The target is an ACT domain-containing protein from Brassica.

Target sequence: MSSSVEVSVPKRLPRIEIQETGPILHISLVTSLEHKFMFHEIIRILTEELGAGLTHAGYSIVDDAVFHIFDCKVEDCDFGATSRISENLKKLVNSVN

Starting binder sequence: EEEEEEEEFFEIAEEVLEELLRALGLPVLVPYPSEDENLTKFVYSSPGSKRYLIVILDRTPNRPSVQIYLVN

The predicted pose of the binder on its target:
Amino acid sequence: MSSSVEVSVPKRLPRIEIQETGPILHISLVTSLEHKFMFHEIIRILTEELGAGLTHAGYSIVDDAVFHIFDCKVEDCDFGATSRISENLKKLVNSVN
Amino acid sequence: EEEEEEEEFFEIAEEVLEELLRALGLPVLVPYPSEDENLTKFVYSSPGSKRYLIVILDRTPNRPSVQIYLVN
């Protein structure tokens, strides 16, 4: 929480985090219910546009937020794959604000 | 009724599934019985293919979820 106030300027959704562990890219996305279309769009981008090796995708609701998880296996020979995926997904997240 | 939100929640999975099944060419659907009344499991495959798509729908009250696994 910001030091000046508990939540006077709350963090806006959607919020995306991307973690790389070896060849595995773990993507987490938290959205409000109004952005539910992002699950479909991210899967489309990962599989059809970027050719990422998607192995798992899921979503769940906790309270009023939707938590999304995506796992991709990145080939060793695909240099820059993590940066490319991260850039495209962050661009998508920013476009729905 | 309270089920209309839950139905819409799972409709997202249906849209994604249709797209994935079309792209991967997985016409054979096998529903799998589940011990848990809240879980529904489907496996999609194609003869001669190593690829499977596994879908698990969890209708547990207050914490519904959808999980999709792509197995090669």
């Amino acid at each position: 929480m910001s030091s000046s106030v508990e939540v006077s300027v709350p963090k806006r959704l959607p919020r995306i985090e991307i973690q790389e562990t070896g060849p595995i890219l773990h993507i987490s996305l938290v959205t409000s219910l109004e952005h539910k279309f992002m699950f479909h769009e991210i899967i489309r981008i990962l599989t059809e546009e970027l050719g990422a090796g998607l192995t798992h995708a899921g979503y769940s609701i906790v309270d009023d937020a939707v938590f999304h998880i995506f796992d991709c296996k990145v080939e060793d020979c695909d240099f820059g794959a993590t940066s490319r995926i991260s850039e495209n997904l962050k661009k998508l997240v920013n476009s729905v604000n | 009724e309270e089920e209309e939100e839950e139905e819409e929640f799972f409709e997202i999975a249906e849209e994604v599934l249709e797209e994935l099944l079309r792209a991967l060419g997985l016409p054979v659907l096998v529903p799998y019985p589940s011990e848990d009344e809240n879980l529904t499991k489907f496996v999609y495959s194609s003869p001669g293919s190593k690829r499977y798509l596994i879908v698990i729908l969890d209708r547990t009250p207050n914490r519904p979820s959808v999980q999709i696994y792509l197995v090669n």

All structures here are predicted, and each binding outcome is computed from the modelled interface rather than measured.

The first step, P31V, is predicted to strengthen binding and gives the new working design. Neither proline nor valine at this position in the binder's first strand makes steady contact with the target, and binder L20 stops packing against target I43, so the contacts do not explain the gain. Valine generally suits a β-strand better than proline and may help the binder's own fold.

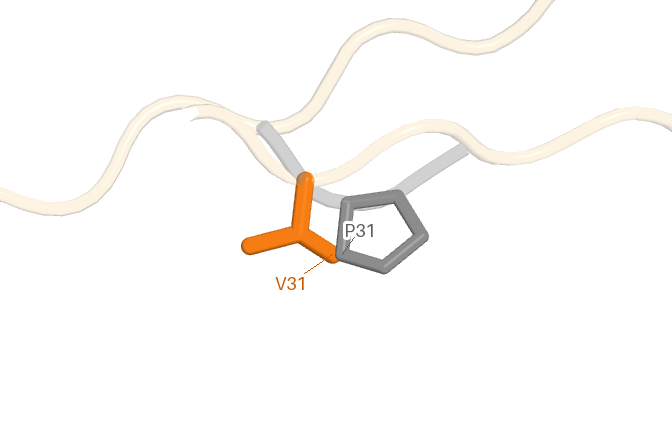
Binder mutation P31V, with no target residue near enough to draw; close-ups show the old side chain in gray, the new one in orange and target residues in blue. Only one of the repeated predictions is pictured each time, with dashes for its possible hydrogen bonds; the text goes by what most predictions agree on, which may be fewer bonds.

E19S with V66F scores far below the working design and is dropped. In the binder's first helix, E19 hydrogen-bonds to and packs against target H40, which serine only grazes. In the fourth strand, F66 keeps the valine's contacts with target Y59 and also reaches target F39, while binder F9, I12 and A13 each lose some contact. Losing the bond to H40 may matter, but the two effects cannot be separated here.

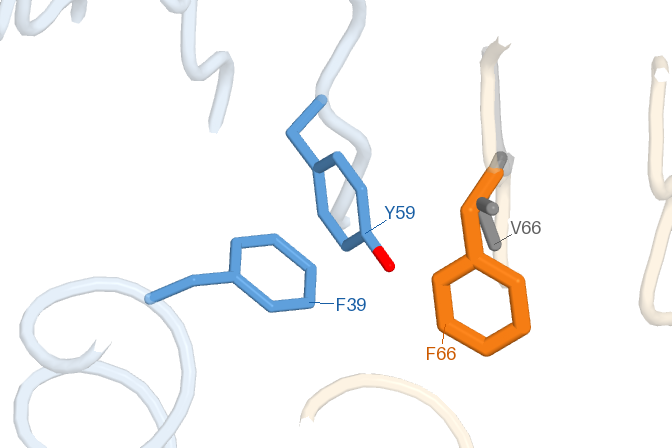
Binder mutation V66F with target F39 and Y59.

Combining V66P and Q67E is predicted to weaken binding greatly, and the pair is discarded. No reliable complex emerges. Binder V66 normally pairs its backbone with target Y59, and binder Q67 hydrogen-bonds to target H56. Proline lacks an amide hydrogen and could break the strand pairing, though the glutamate may also contribute.

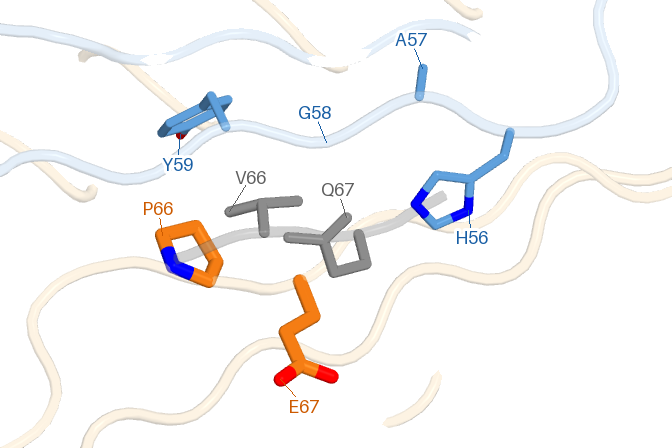
Binder mutations V66P and Q67E with target H56, A57, G58 and Y59.

Q67E together with Y69R makes a poorer predicted binder, so the working design stands. The glutamate preserves the hydrogen bond to target H56 and adds packing there, and the arginine lies against H56 as the tyrosine did. However, neighboring binder L70 no longer packs against target L54 and T55, which suggests a loosened end of the strand.

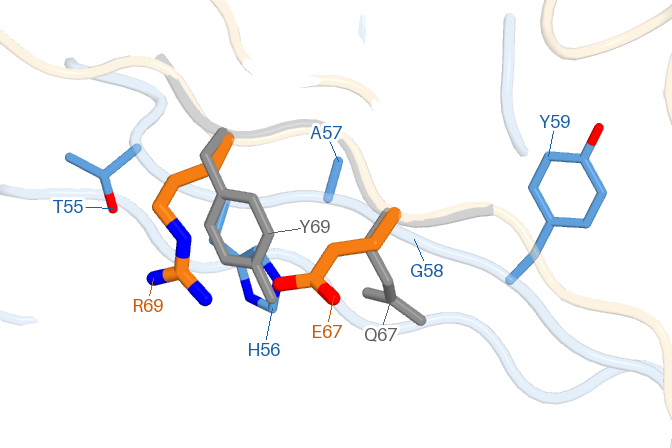
Binder mutations Q67E and Y69R with target T55 through Y59.

The next step, Q67S with L70Q, is predicted to diminish binding sharply and is rejected. The short serine gives up the hydrogen bond to target H56. Q70 retains its backbone pairing with target T55, but the polar side chain loses the leucine's packing against target L54 and T55. Either loss could be responsible.

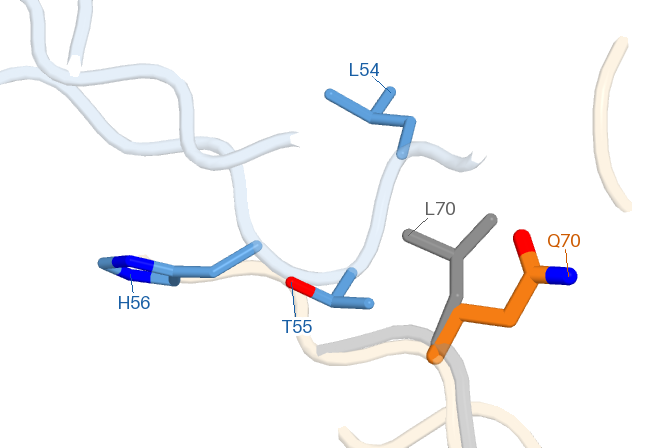
Binder mutation L70Q with target L54, T55 and H56.

E15D scores about level with the working design and is not adopted. Both acidic side chains only brush target H40 from the binder's first helix, so shortening this one has little to disturb.

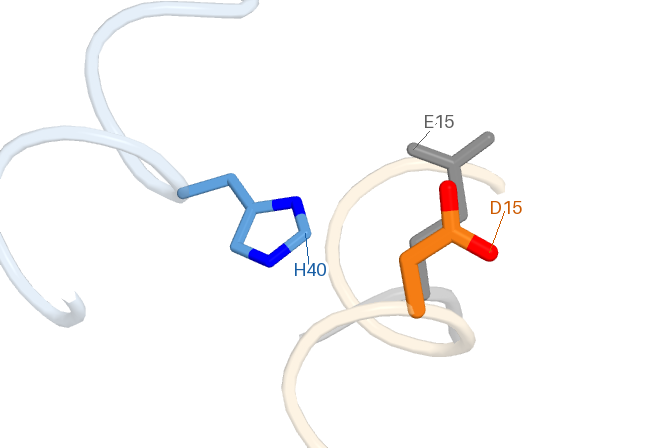
Binder mutation E15D with target H40.

On its own, Y69R is predicted to weaken binding and is set aside. The arginine still packs against target H56, but binder L70 again loses its packing with target L54 and T55. Y69R is therefore enough to reproduce the setback seen when it accompanied Q67E. A flat ring may support this end of the strand better than a flexible, charged chain.

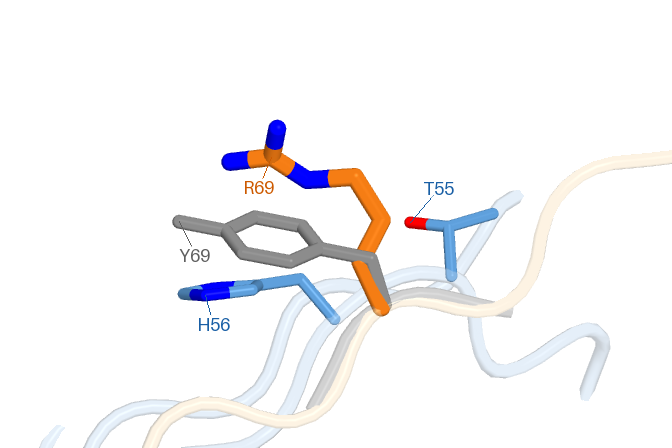
Binder mutation Y69R with target T55 and H56.

A13M scores below the working design, which keeps its alanine. Binder A13 sits against target Y59 and hydrogen-bonds to it through the backbone. Methionine adds packing with target F39 but loses that bond, while binder F9 loses its own bond to Y59 and its contact with target S60, and binder I12 parts from F39. The larger side chain seems to displace the helix.

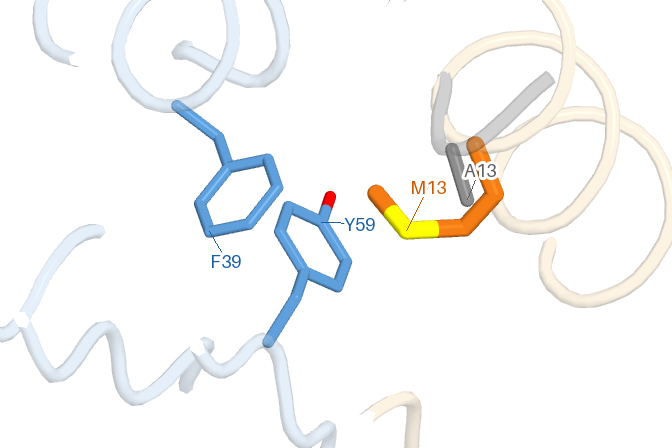
Binder mutation A13M with target F39 and Y59.

With V66K, the design becomes a much poorer predicted binder, and the mutation is discarded. Lysine keeps the backbone pairing and packing with target Y59, yet binder F9 and I12 lose the same contacts as with A13M. A charge is probably unwelcome where the binder's strand and helix meet the target's aromatic side chains.

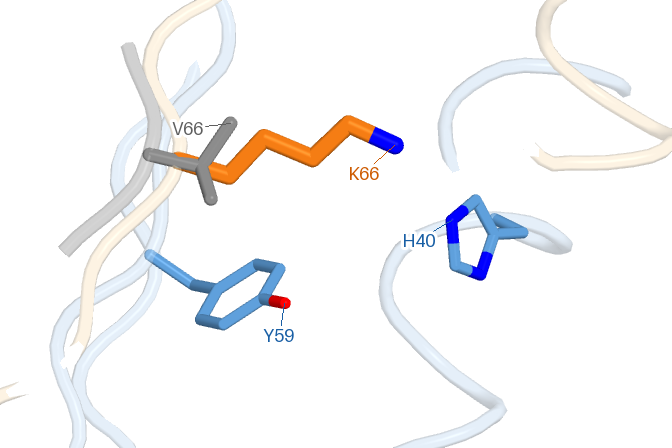
Binder mutation V66K with target H40 and Y59.

Y69F leaves predicted binding essentially unchanged, and the tyrosine stays. Phenylalanine packs against target H56 in the same way, and the only loss is between binder F9 and target S60. Compared with the arginine result, this suggests that the ring matters and the hydroxyl is dispensable.

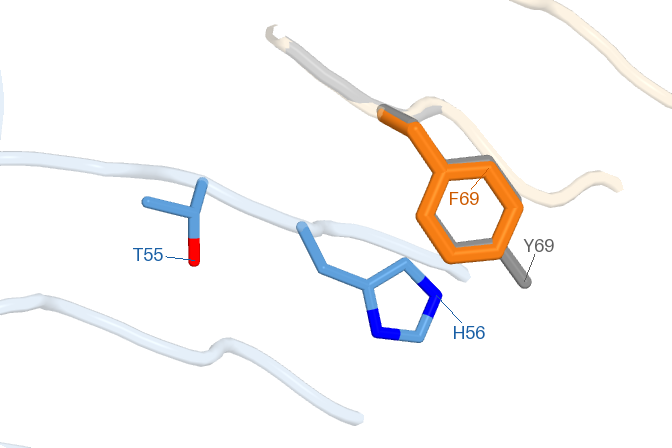
Binder mutation Y69F with target T55 and H56.

A13R is predicted to weaken binding substantially and is not kept. Arginine replaces the alanine's contacts with target Y59 with no steady contact at all. Binder L20 regains target I43, but binder I12 loses target K36 and F39, and binder F9 loses target S60. As with methionine, the site appears too tight for a long side chain.

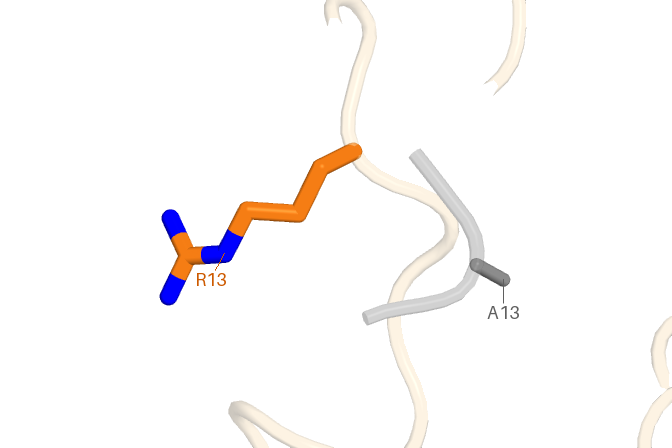
Binder mutation A13R, with the old binder laid onto the new pose and no target residue near enough to draw.

The pairing of I12E and S65H scores far below the working design and is abandoned. Binder I12 had packed against target K36 and F39, and binder S65 against target S60, but the variant cannot be placed with confidence. A charge beside F39 or a bulky ring beside S60 could each be the cause.

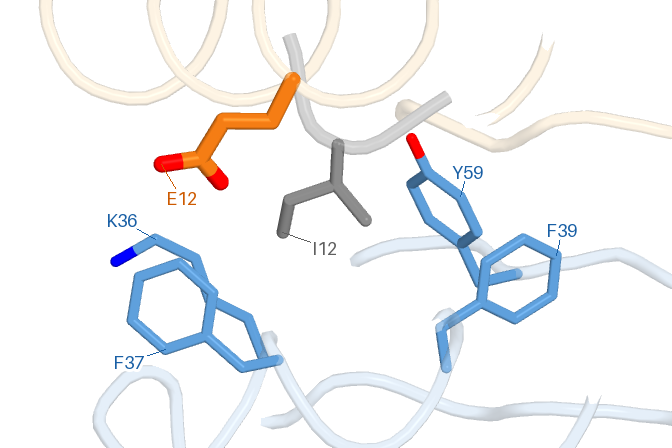
Binder mutation I12E, laid onto the earlier design's pose, with target K36, F37, F39 and Y59.

P64Y with Y69R yields a far poorer predicted binder, leaving the working design as it is. Binder P64, in the loop before the fourth strand, packs against target I61 and pairs with its backbone, while binder Y69 rests on target H56. The variant's position on the target is uncertain. Since Y69R alone has a milder effect, replacing the rigid proline probably adds to the damage.

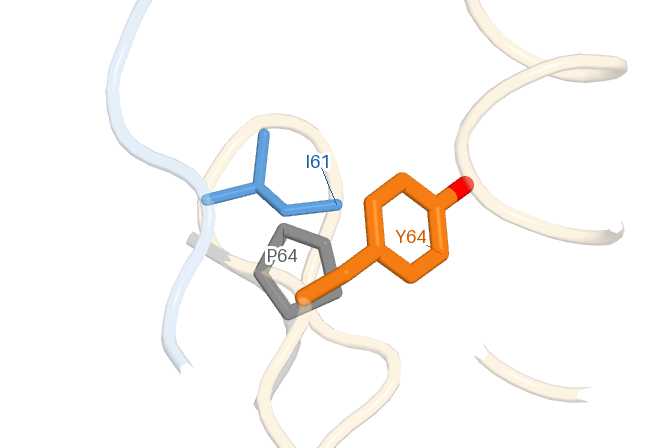
Binder mutation P64Y with target I61.

Together, I12L and V66F are predicted to boost binding, and both enter the working design. L12 keeps the contact with target K36 but trades target F39 for F37, while F66 takes up F39 and stays paired with target Y59. Binder E6 now reaches target I61, and binder F9 gains target K36 and V66, although F9 loses target S60 and binder A13 loses its bond to Y59. The leucine may make room for the new ring, which would fit the different result when V66F came with E19S, but neither mutation is tested alone.

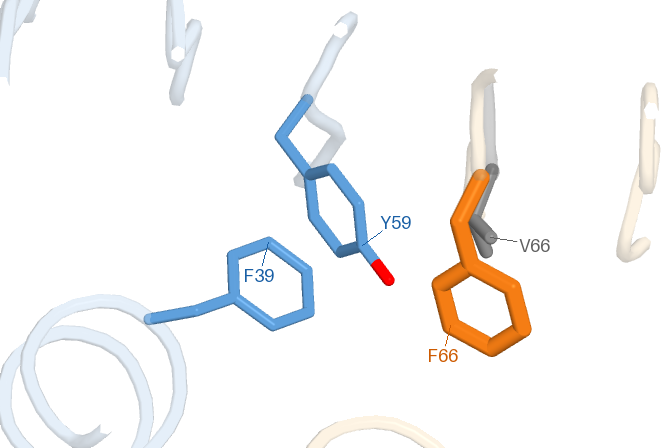
Binder mutation V66F with target F39 and Y59.

F9L scores above this working design and is carried forward. Leucine in the binder's first helix keeps the phenylalanine's contacts with target K36, Y59 and V66 and adds target I61. The smaller, branched side chain probably fits this hydrophobic patch more closely. That apparently outweighs binder F10 losing target Y59 and binder E19 coming near the like-charged target E48.

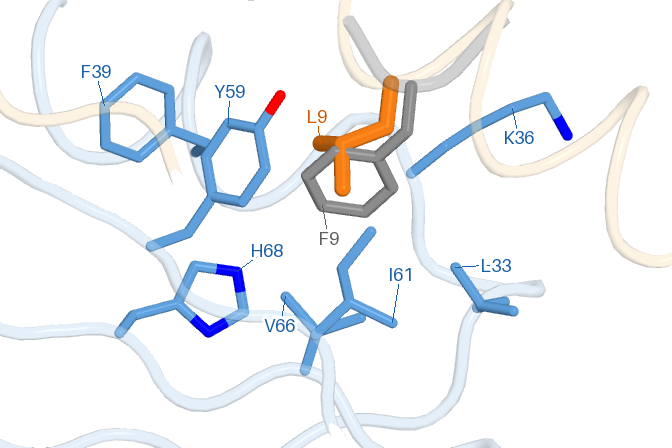
Binder mutation F9L with target L33, K36, F39, Y59, I61, V66 and H68.

Q67K is predicted to diminish binding severely and is rejected. Binder Q67 hydrogen-bonds to target H56 and the backbone of target Y59 and lies over target G58, whereas the lysine variant has no dependable binding pose. Lysine's side chain can donate hydrogen bonds but cannot accept them, so it may be unable to replace the amide.

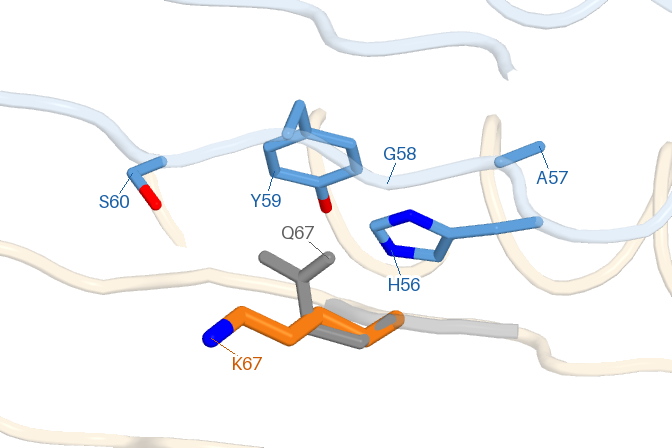
Binder mutation Q67K, laid onto the earlier design's pose, with target H56 through S60.

The best design carries F9L, I12L, P31V and V66F. It scores far above the starting binder, and its interface is predicted with confidence.

Final binder sequence: EEEEEEEELFELAEEVLEELLRALGLPVLVVYPSEDENLTKFVYSSPGSKRYLIVILDRTPNRPSFQIYLVN

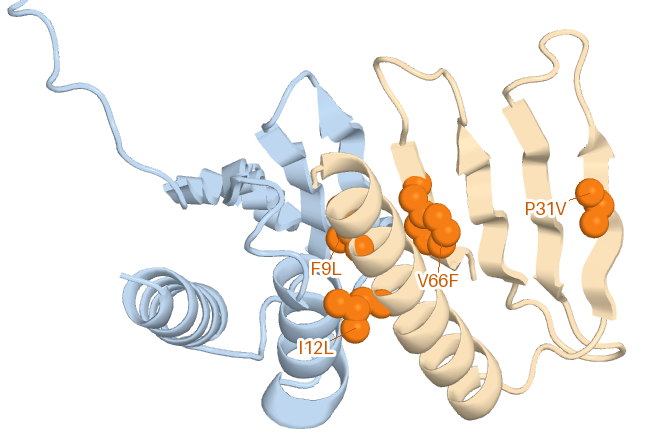
The whole final complex, with the target in pale blue, the binder in pale orange and side chains that differ from the start as orange spheres.

For this target, the predictions favor a binder whose residues 64 to 70 pair with the target strand from T55 to I61, while a helix covers target K36, F37, F39, I43 and Y59. Along the paired segment, they favor proline at binder position 64, a hydrophobic residue at 66, glutamine at 67, an aromatic ring at 69 and leucine at 70. On the helix, they favor leucine at 9, a small residue at 13, and leucine at 12 in combination with phenylalanine at 66. Binder E8 forms a salt bridge with target K36, and binder V16, L20 and I68 add hydrophobic packing, though none of these is varied.

The predictions argue against long side chains at binder position 13, lysine at 66 or 67, and arginine at 69. From paired mutations only, they also caution against proline within the paired strand and polar replacements at 12 or 70.